# Mutating a nanobody against a nitroreductase

The nanobody covers a patch of β-strands and neighbouring loops on the nitroreductase of Mycolicibacter engbaekii, where charged side chains lie among small and hydrophobic ones. Every structure and binding outcome described here is computed rather than measured.

Target sequence: MTRAVNGVLTRRIRRGGRLLGNTYGLVLTTVGRRTGTLRSTPVSYFPDGDGRWLIVASAAGAPKNPAWFFNLAAHPDKVQIELPDRTVAVRAEQLHGHQRDVAWQQISSTSKLFQRYAQKTDRELPVILLTEQRAAQES

Starting nanobody sequence: QVQLVESGGGLVQSGDSLRLSCTASGRSLGFDFMGWYRQAPGKRRELVADISSGGTTKYADSVKGRFTISRDNTKDTVYLQMNSLKPEDTAVYYCNALNLGEKKSYWGKGTQVTVSS

Predicted starting complex, target first:
């Protein structure tokens, strides 16, 4: 099943390469809101400290949120990310209010690409915090 | 080759209870989540309830307070206790098990639940 997101961008992420706009990349795996099927998508991310990653539901400035945004909203605890050297189970949380504003200021100050995406649309781009789920008994 | 087998479906009257169970068999056992989806004729499949290996549960709003999910990790079995059944609960109920690390999602064949008014 699944549609592996693919080809070039996923291989680039696995080799430690950067994505568009010289951003860090991860492969985001989510569970379909209604179908329960797994979907994987390469996504730019911004570091937020140990075990914390920020992603933006920008859809390159398109007027609607990407499908994975809705999947995360429905199944925020069924999320995995793949980084160059490891795969991590995470929990997703959409940031709101002050938290969102601080995170967005950090993102936009380091990425002109994401500033441009925000300028292309009237929707406020969702900022999602991914936090490592520590299954401490797995070692 | 993991197989999920549901049981416990049937025809009941409004207000009745049913208990569904689903057992996973096969060599690739150990699931981060097990749960139940349902699909009524002409409708989209929807999540009813799921439960993590650590016991954390989630329910659709339409079943909260009436349905209870539980699991026995030693048997790779998930249960759905369905109380106060309503005609709108009529659907095929599908067991689902998810292993995120292997990127695998498994489905049963479904068991019919019919609630007559």
């Amino acid at each position: 099943m699944t549609r592996a997101v693919n080809g070039v961008l996923t291989r680039r992420i696995r080799r430690g390469g950067r994505l568009l706009g010289n951003t860090y990349g991860l492969v985001l795996t989510t569970v379909g809101r209604r179908t329960g099927t797994l979907r994987s998508t390469p996504v730019s991310y911004f570091p937020d400290g140990d075990g914390r990653w920020l992603i933006v539901a920008s859809a390159a400035g398109a007027p609607k949120n990407p499908a994975w945004f809705f999947n995360l909203a429905a199944h925020p605890d069924k999320v995995q990310i793949e980084l160059p050297d490891r795969t991590v189970a995470v929990r997703a949380e959409q940031l709101h209010g002050h938290q969102r504003d601080v995170a967005w200021q950090q993102i936009s100050s380091t990425s002109k690409l994401f500033q441009r995406y925000a300028q292309k649309t009237d929707r406020e781009l969702p900022v999602i915090l991914l936090t490592e789920q520590r299954a401490a008994q797995e070692s | 080759q993991v197989q999920l087998v549901e049981s416990g479906g049937g025809l009941v009257q409004s207000g009745d209870s049913l208990r569904l169970s689903c057992t996973a068999s096969g060599r690739s056992l150990g699931f981060d989540f097990m749960g139940w989806y349902r699909q009524a004729p002409g409708k989209r499949r929807e999540l009813v309830a799921d439960i993590s290996s650590g016991g954390t549960t989630k329910y659709a709003d339409s079943v909260k307070g009436r349905f209870t999910i539980s699991r026995d990790n030693t048997k790779d079995t998930v249960y759905l206790q369905m109380n106060s059944l309503k005609p709108e609960d009529t659907a095929v109920y599908y067991c689902n098990a998810l292993n995120l690390g292997e990127k695998k999602s498994y489905w049963g064949k479904g068991t019919q639940v019919t609630v007559s008014s």

Numbering is sequential along each chain, not by an antibody scheme. Initially, the binder's Phe33, Asp50 and Leu98 surround target Lys78, while its framework residues Tyr37 and Trp107 rest on target Gly36. Each design is compared with the baseline, the best design so far.

## 1. F33I + L98Q + G101I

This design scores far below the starting nanobody. Beforehand, Phe33 in CDR1 packs against target Asp77 and Lys78, Leu98 in CDR3 also meets Lys78, and Gly101 grazes target Gln80. The variant has no reliable pose, possibly because it loses nonpolar cover for the lysine's long side chain.

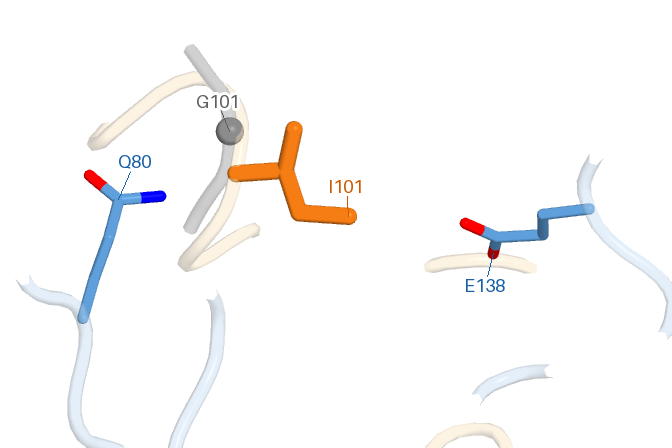
G101I near target Gln80 and Glu138, overlaid on the earlier pose, with the old side chain gray, the new one orange and target residues blue. The close-ups each come from a single predicted structure, whose polar contacts are dashed; the discussion ignores those that don't recur across predictions.

## 2. D50L + K58R

The pair comes out far behind in the prediction. In CDR2, Asp50 forms a salt bridge with target Lys78, and Lys58 hydrogen-bonds to the backbone of target Ala74. Arginine keeps the positive charge, but leucine cannot pair with a lysine, which may explain why no convincing complex forms.

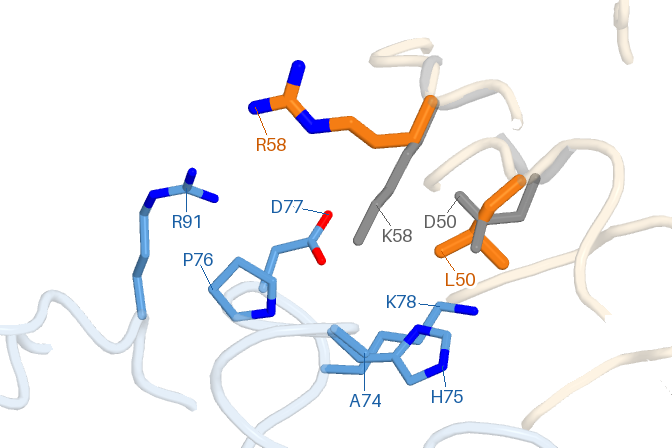
K58R and D50L on the earlier pose, with target Ala74, Asp77 and Lys78.

## 3. F33L + K58L + S105A

These mutations are predicted to be damaging. They remove the ring against target Asp77 and Lys78, along with the side-chain groups through which Lys58 and CDR3's Ser105 can hydrogen-bond to the target backbone at Ala74 and Gly36. The resulting pose is uncertain, and the starting nanobody remains the baseline.

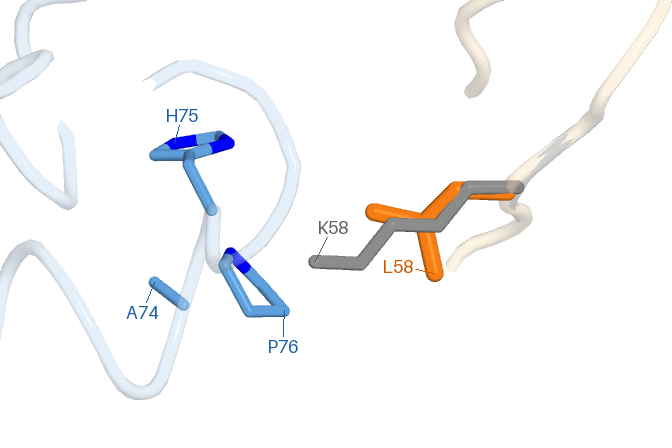
K58L on the earlier pose, beside target Ala74, His75 and Pro76.

## 4. G30R + G101L

The prediction puts this design ahead, and it becomes the baseline. Where glycine only brushes target Gln80, Leu101 makes a backbone hydrogen bond to it and packs on target Ala89. The binder's Leu100 also gains target Val79, and its Lys103 gains Thr29 and Gln80. CDR1 position 30 has no persistent contact before or after. Closer seating of CDR3 on the strands is a plausible cause, although neither mutation is tested alone.

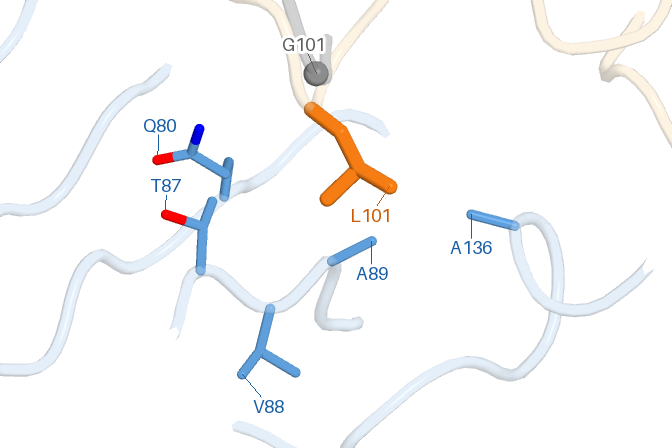
G101L with target Gln80, Thr87, Val88 and Ala89.

## 5. F31T + L98F

This combination falls far below the new baseline in the prediction. Phe31 in CDR1 has no stable target contact, whereas Leu98 sits against target Leu38 and Lys78. A rigid ring may fit that space poorly, or threonine may alter CDR1; without a dependable pose, the two cannot be distinguished.

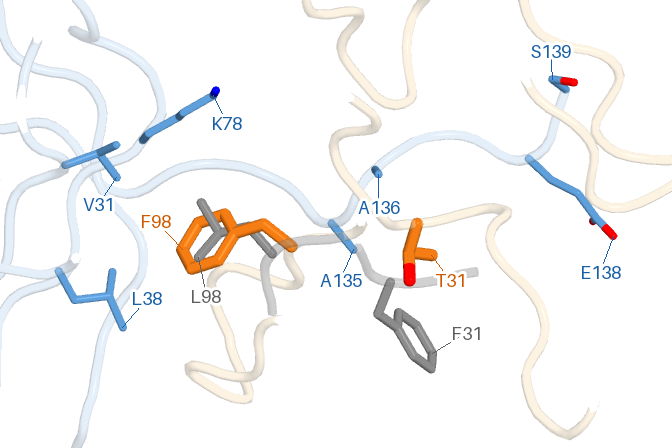
L98F and F31T, with target residues including Val31, Leu38 and Lys78.

## 6. F33E + L101H

The predicted damage is large, and the binder is no longer placed with confidence. Glutamate replaces the ring that packs on target Asp77 and Lys78, and could repel the aspartate. Histidine also puts a polar ring where Leu101 meets the methyl group of target Ala89.

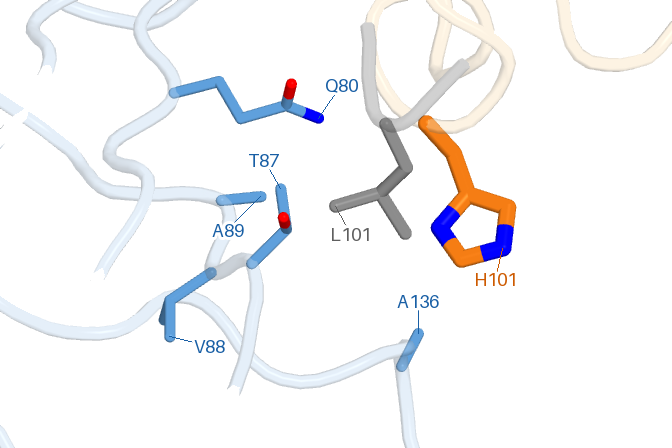
L101H with target Gln80, Val88 and Ala89.

## 7. F33H + L101H

This design also scores far below the baseline, with no trustworthy pose. Histidine retains a ring at the position facing target Asp77 and Lys78, but a smaller, more polar one. Since L101H is shared with design 6, disturbed packing on target Ala89 could underlie both results.

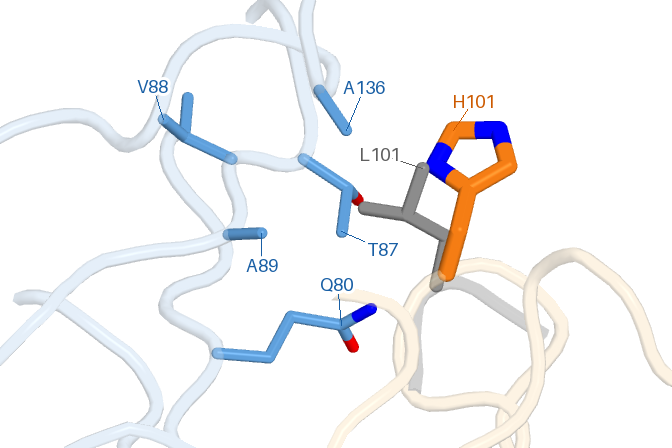
L101H beside target Gln80, Thr87 and Ala89.

## 8. F31W + L98F + L100I

The three mutations come out far behind in the prediction, leaving the pose unresolved. Baseline Leu100 packs along target Lys78, Val79 and Gln80 and forms a backbone hydrogen bond with Gln80. Isoleucine branches nearer the backbone and might disturb that fit. L98F again enlarges the residue against target Leu38, while position 31 has no steady contact to lose.

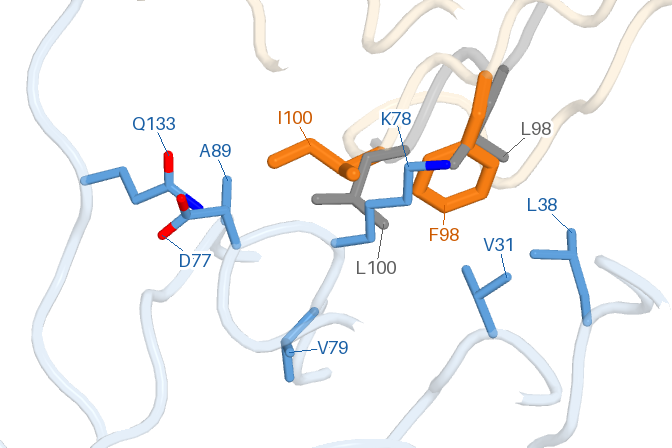
L100I and L98F, with target Leu38, Lys78, Val79 and Ala89.

## 9. F31Y + L101F

This pair is predicted to be strongly damaging. Phe101 still touches target Ala89 but loses the backbone hydrogen bond to Gln80. The binder's Leu100 and Lys103 lose their packing on Gln80, and Lys103 also leaves target Thr29, although Trp107 gains target Thr35. Tyr31, like Phe31, makes no lasting contact. The bulkier residue at 101 may be pushing CDR3 off the strands.

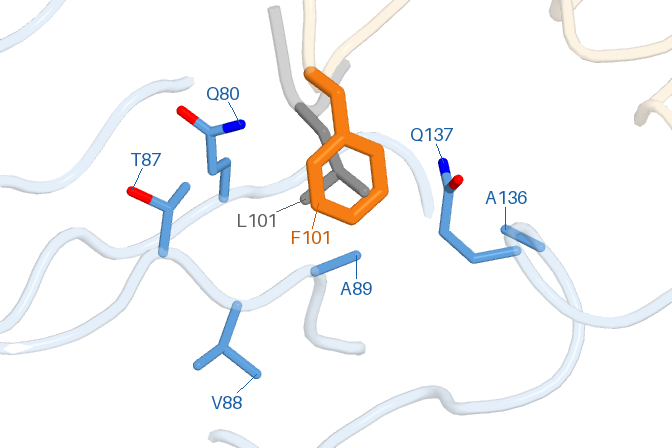
L101F with target Gln80, Val88, Ala89 and Ala136.

## 10. D50E + S53D + L101G

The design scores far below the baseline and lacks a credible pose. Glutamate lengthens the acid paired with target Lys78, and S53D adds a charge at a CDR2 position without steady contact. Glycine gives up the packing on target Ala89, but the starting nanobody docks with Gly101, so the CDR2 mutations may well contribute.

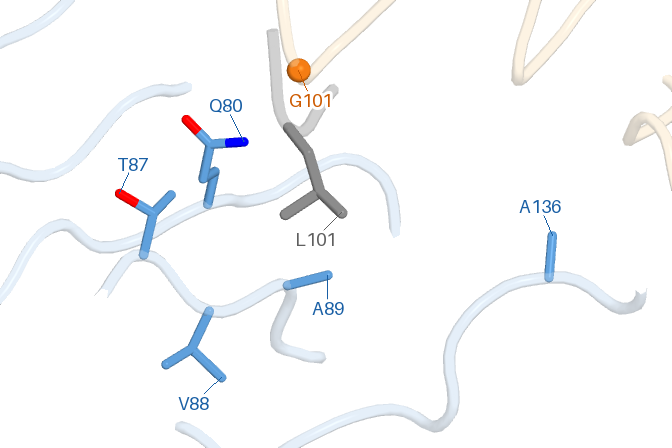
L101G near target Gln80, Thr87 and Ala89.

## 11. F31L + F33L + L101D

Together, these come out far behind in the prediction. CDR1 loses two rings, of which only Phe33 regularly touches the target, at Asp77 and Lys78. Aspartate brings a charge to the nonpolar contact with target Ala89, probably a poor match, though no well-defined pose is available to confirm this.

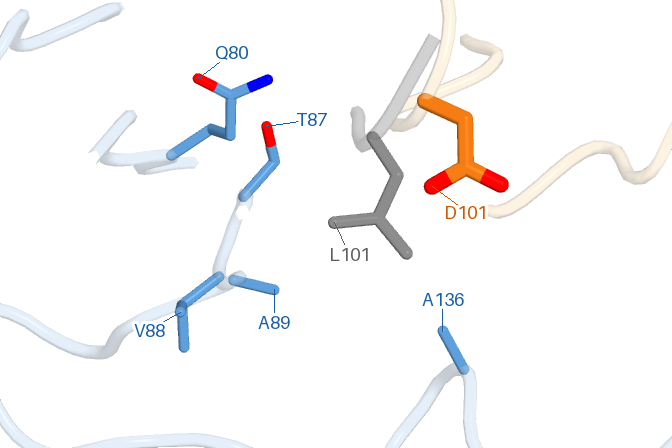
L101D on the earlier pose, with target Gln80, Val88 and Ala89.

## 12. F33R + K103H

A large predicted loss follows, and the binder's position becomes uncertain. Arg33 would place a positive charge beside target Lys78. Histidine might ease the repulsion between Lys103 and target Arg14, but it lacks the long, flexible chain that lies on target Thr29 and Gln80.

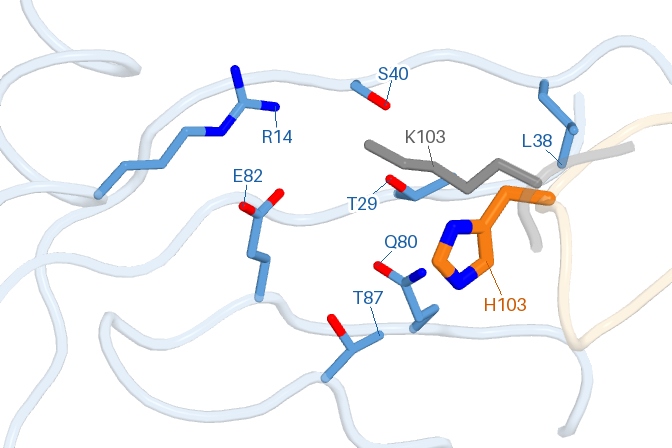
K103H on the earlier pose, with target Arg14, Thr29, Gln80 and Glu82.

## 13. S28P + F33W

These mutations are predicted to be advantageous and are carried into the baseline. Trp33 keeps the packing on target Asp77 and Lys78 and adds a hydrogen bond to the Asp77 backbone, which phenylalanine's ring cannot donate. The binder's Ser105 also gains contact with target Leu38. Position 28 has no steady contact either way, but proline could help by stiffening CDR1, so the credit cannot go to tryptophan alone.

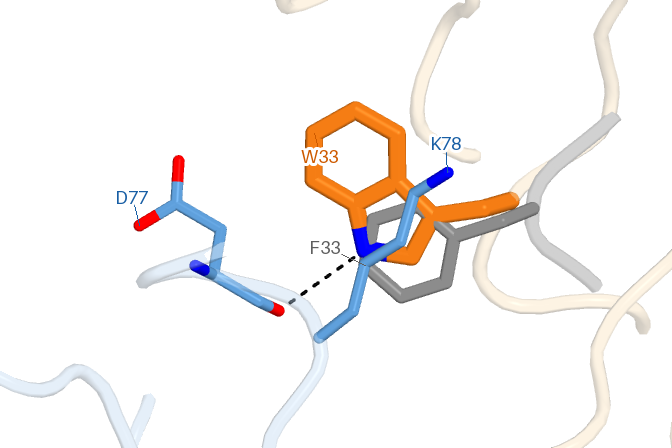
F33W with target Asp77 and Lys78.

## 14. L29V + N99A + K104E

This design scores above the baseline and replaces it. The mutated residues' own contacts do not explain why: positions 29 and 99 have no steady ones, and 104 only skims target Leu38 before and after.

Elsewhere, the binder's Asp32 gains a salt bridge with target Arg134, and its Arg30 packs against that arginine despite their like charges. Leu101 loses its backbone hydrogen bond to target Gln80, and Lys103 its packing there. The mutations may act indirectly, by shifting the loops.

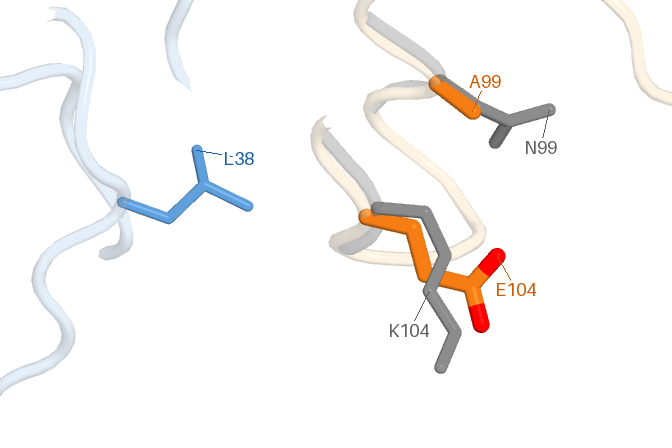
K104E and N99A, with target Leu38.

## 15. D50G + L101F + S105D

The prediction places this design far behind, without a secure pose. Glycine removes the salt bridge to target Lys78, and aspartate puts a charge against target Leu38. Leu101 by now packs on target Thr87 to Ala89 and Arg134 to Ala136, a site that phenylalanine may crowd, consistent with design 9.

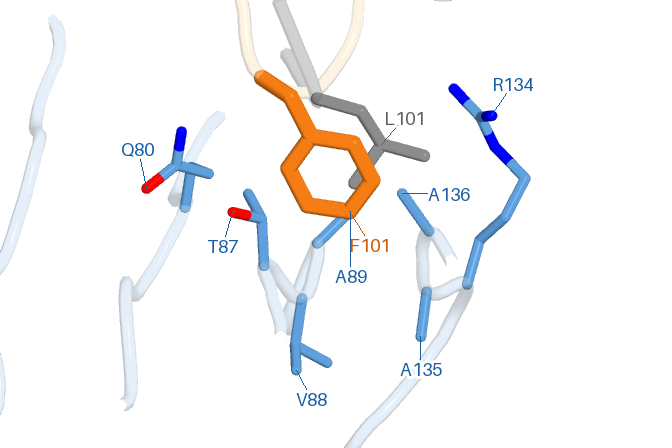
L101F on the earlier pose, with target Thr87, Ala89, Arg134 and Ala136.

## 16. L98R + K103H

This pair scores far below the baseline and yields no reliable complex. Arginine replaces the leucine against target Leu38 and Lys78, plausibly suiting neither the hydrophobic neighbour nor the positive one. Histidine again shortens the side chain that reaches target Thr29.

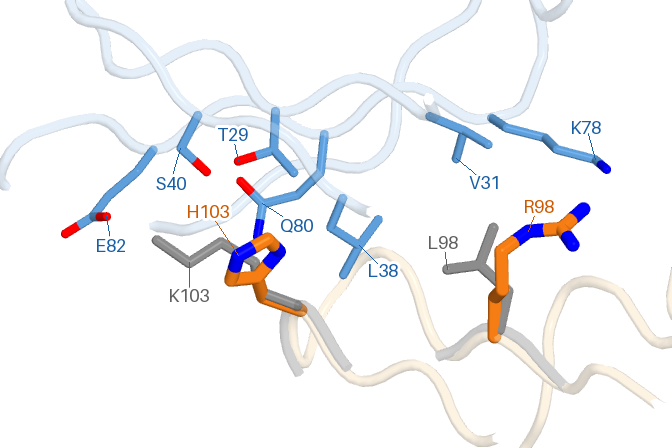
K103H and L98R on the earlier pose, with target Thr29, Leu38 and Lys78.

## The best design and what the target favors

Design 14 is the best overall, with a confidently modelled interface, and comes out far ahead of the start in the prediction. It carries S28P + L29V + G30R + F33W + N99A + G101L + K104E.

Final nanobody sequence: QVQLVESGGGLVQSGDSLRLSCTASGRPVRFDWMGWYRQAPGKRRELVADISSGGTTKYADSVKGRFTISRDNTKDTVYLQMNSLKPEDTAVYYCNALALLEKESYWGKGTQVTVSS

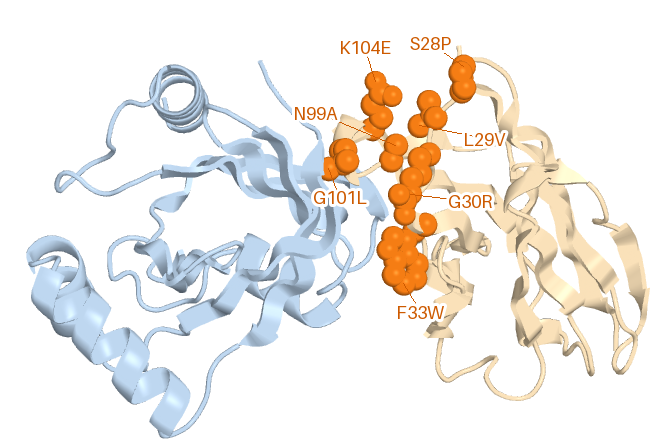
The whole final complex, with the target pale blue, the binder pale orange and side chains that differ from the start as orange spheres.

The predictions favor a binder built around target Asp77 and Lys78. This means a large aromatic at binder position 33, preferably tryptophan, with Asp50 pairing with Lys78 and Lys58 pairing with Asp77, as in the final model. Along the target's strands, they favor leucines: Leu98 against Leu38 and Lys78, Leu100 along Lys78 to Gln80, and Leu101 against Ala89 and its neighbours. At the margins, the binder's Asp32 complements target Arg134, Lys103 and Ser105 rest on target Thr29 and Leu38, and Tyr37 and Trp107 cover target Gly36.

The predictions disfavor smaller or charged residues at binder position 33, replacements for Asp50, polar or bulky residues at 98, and rings or an acid at 101. Because every design combines mutations, these preferences are inferred from recurring patterns rather than established one position at a time.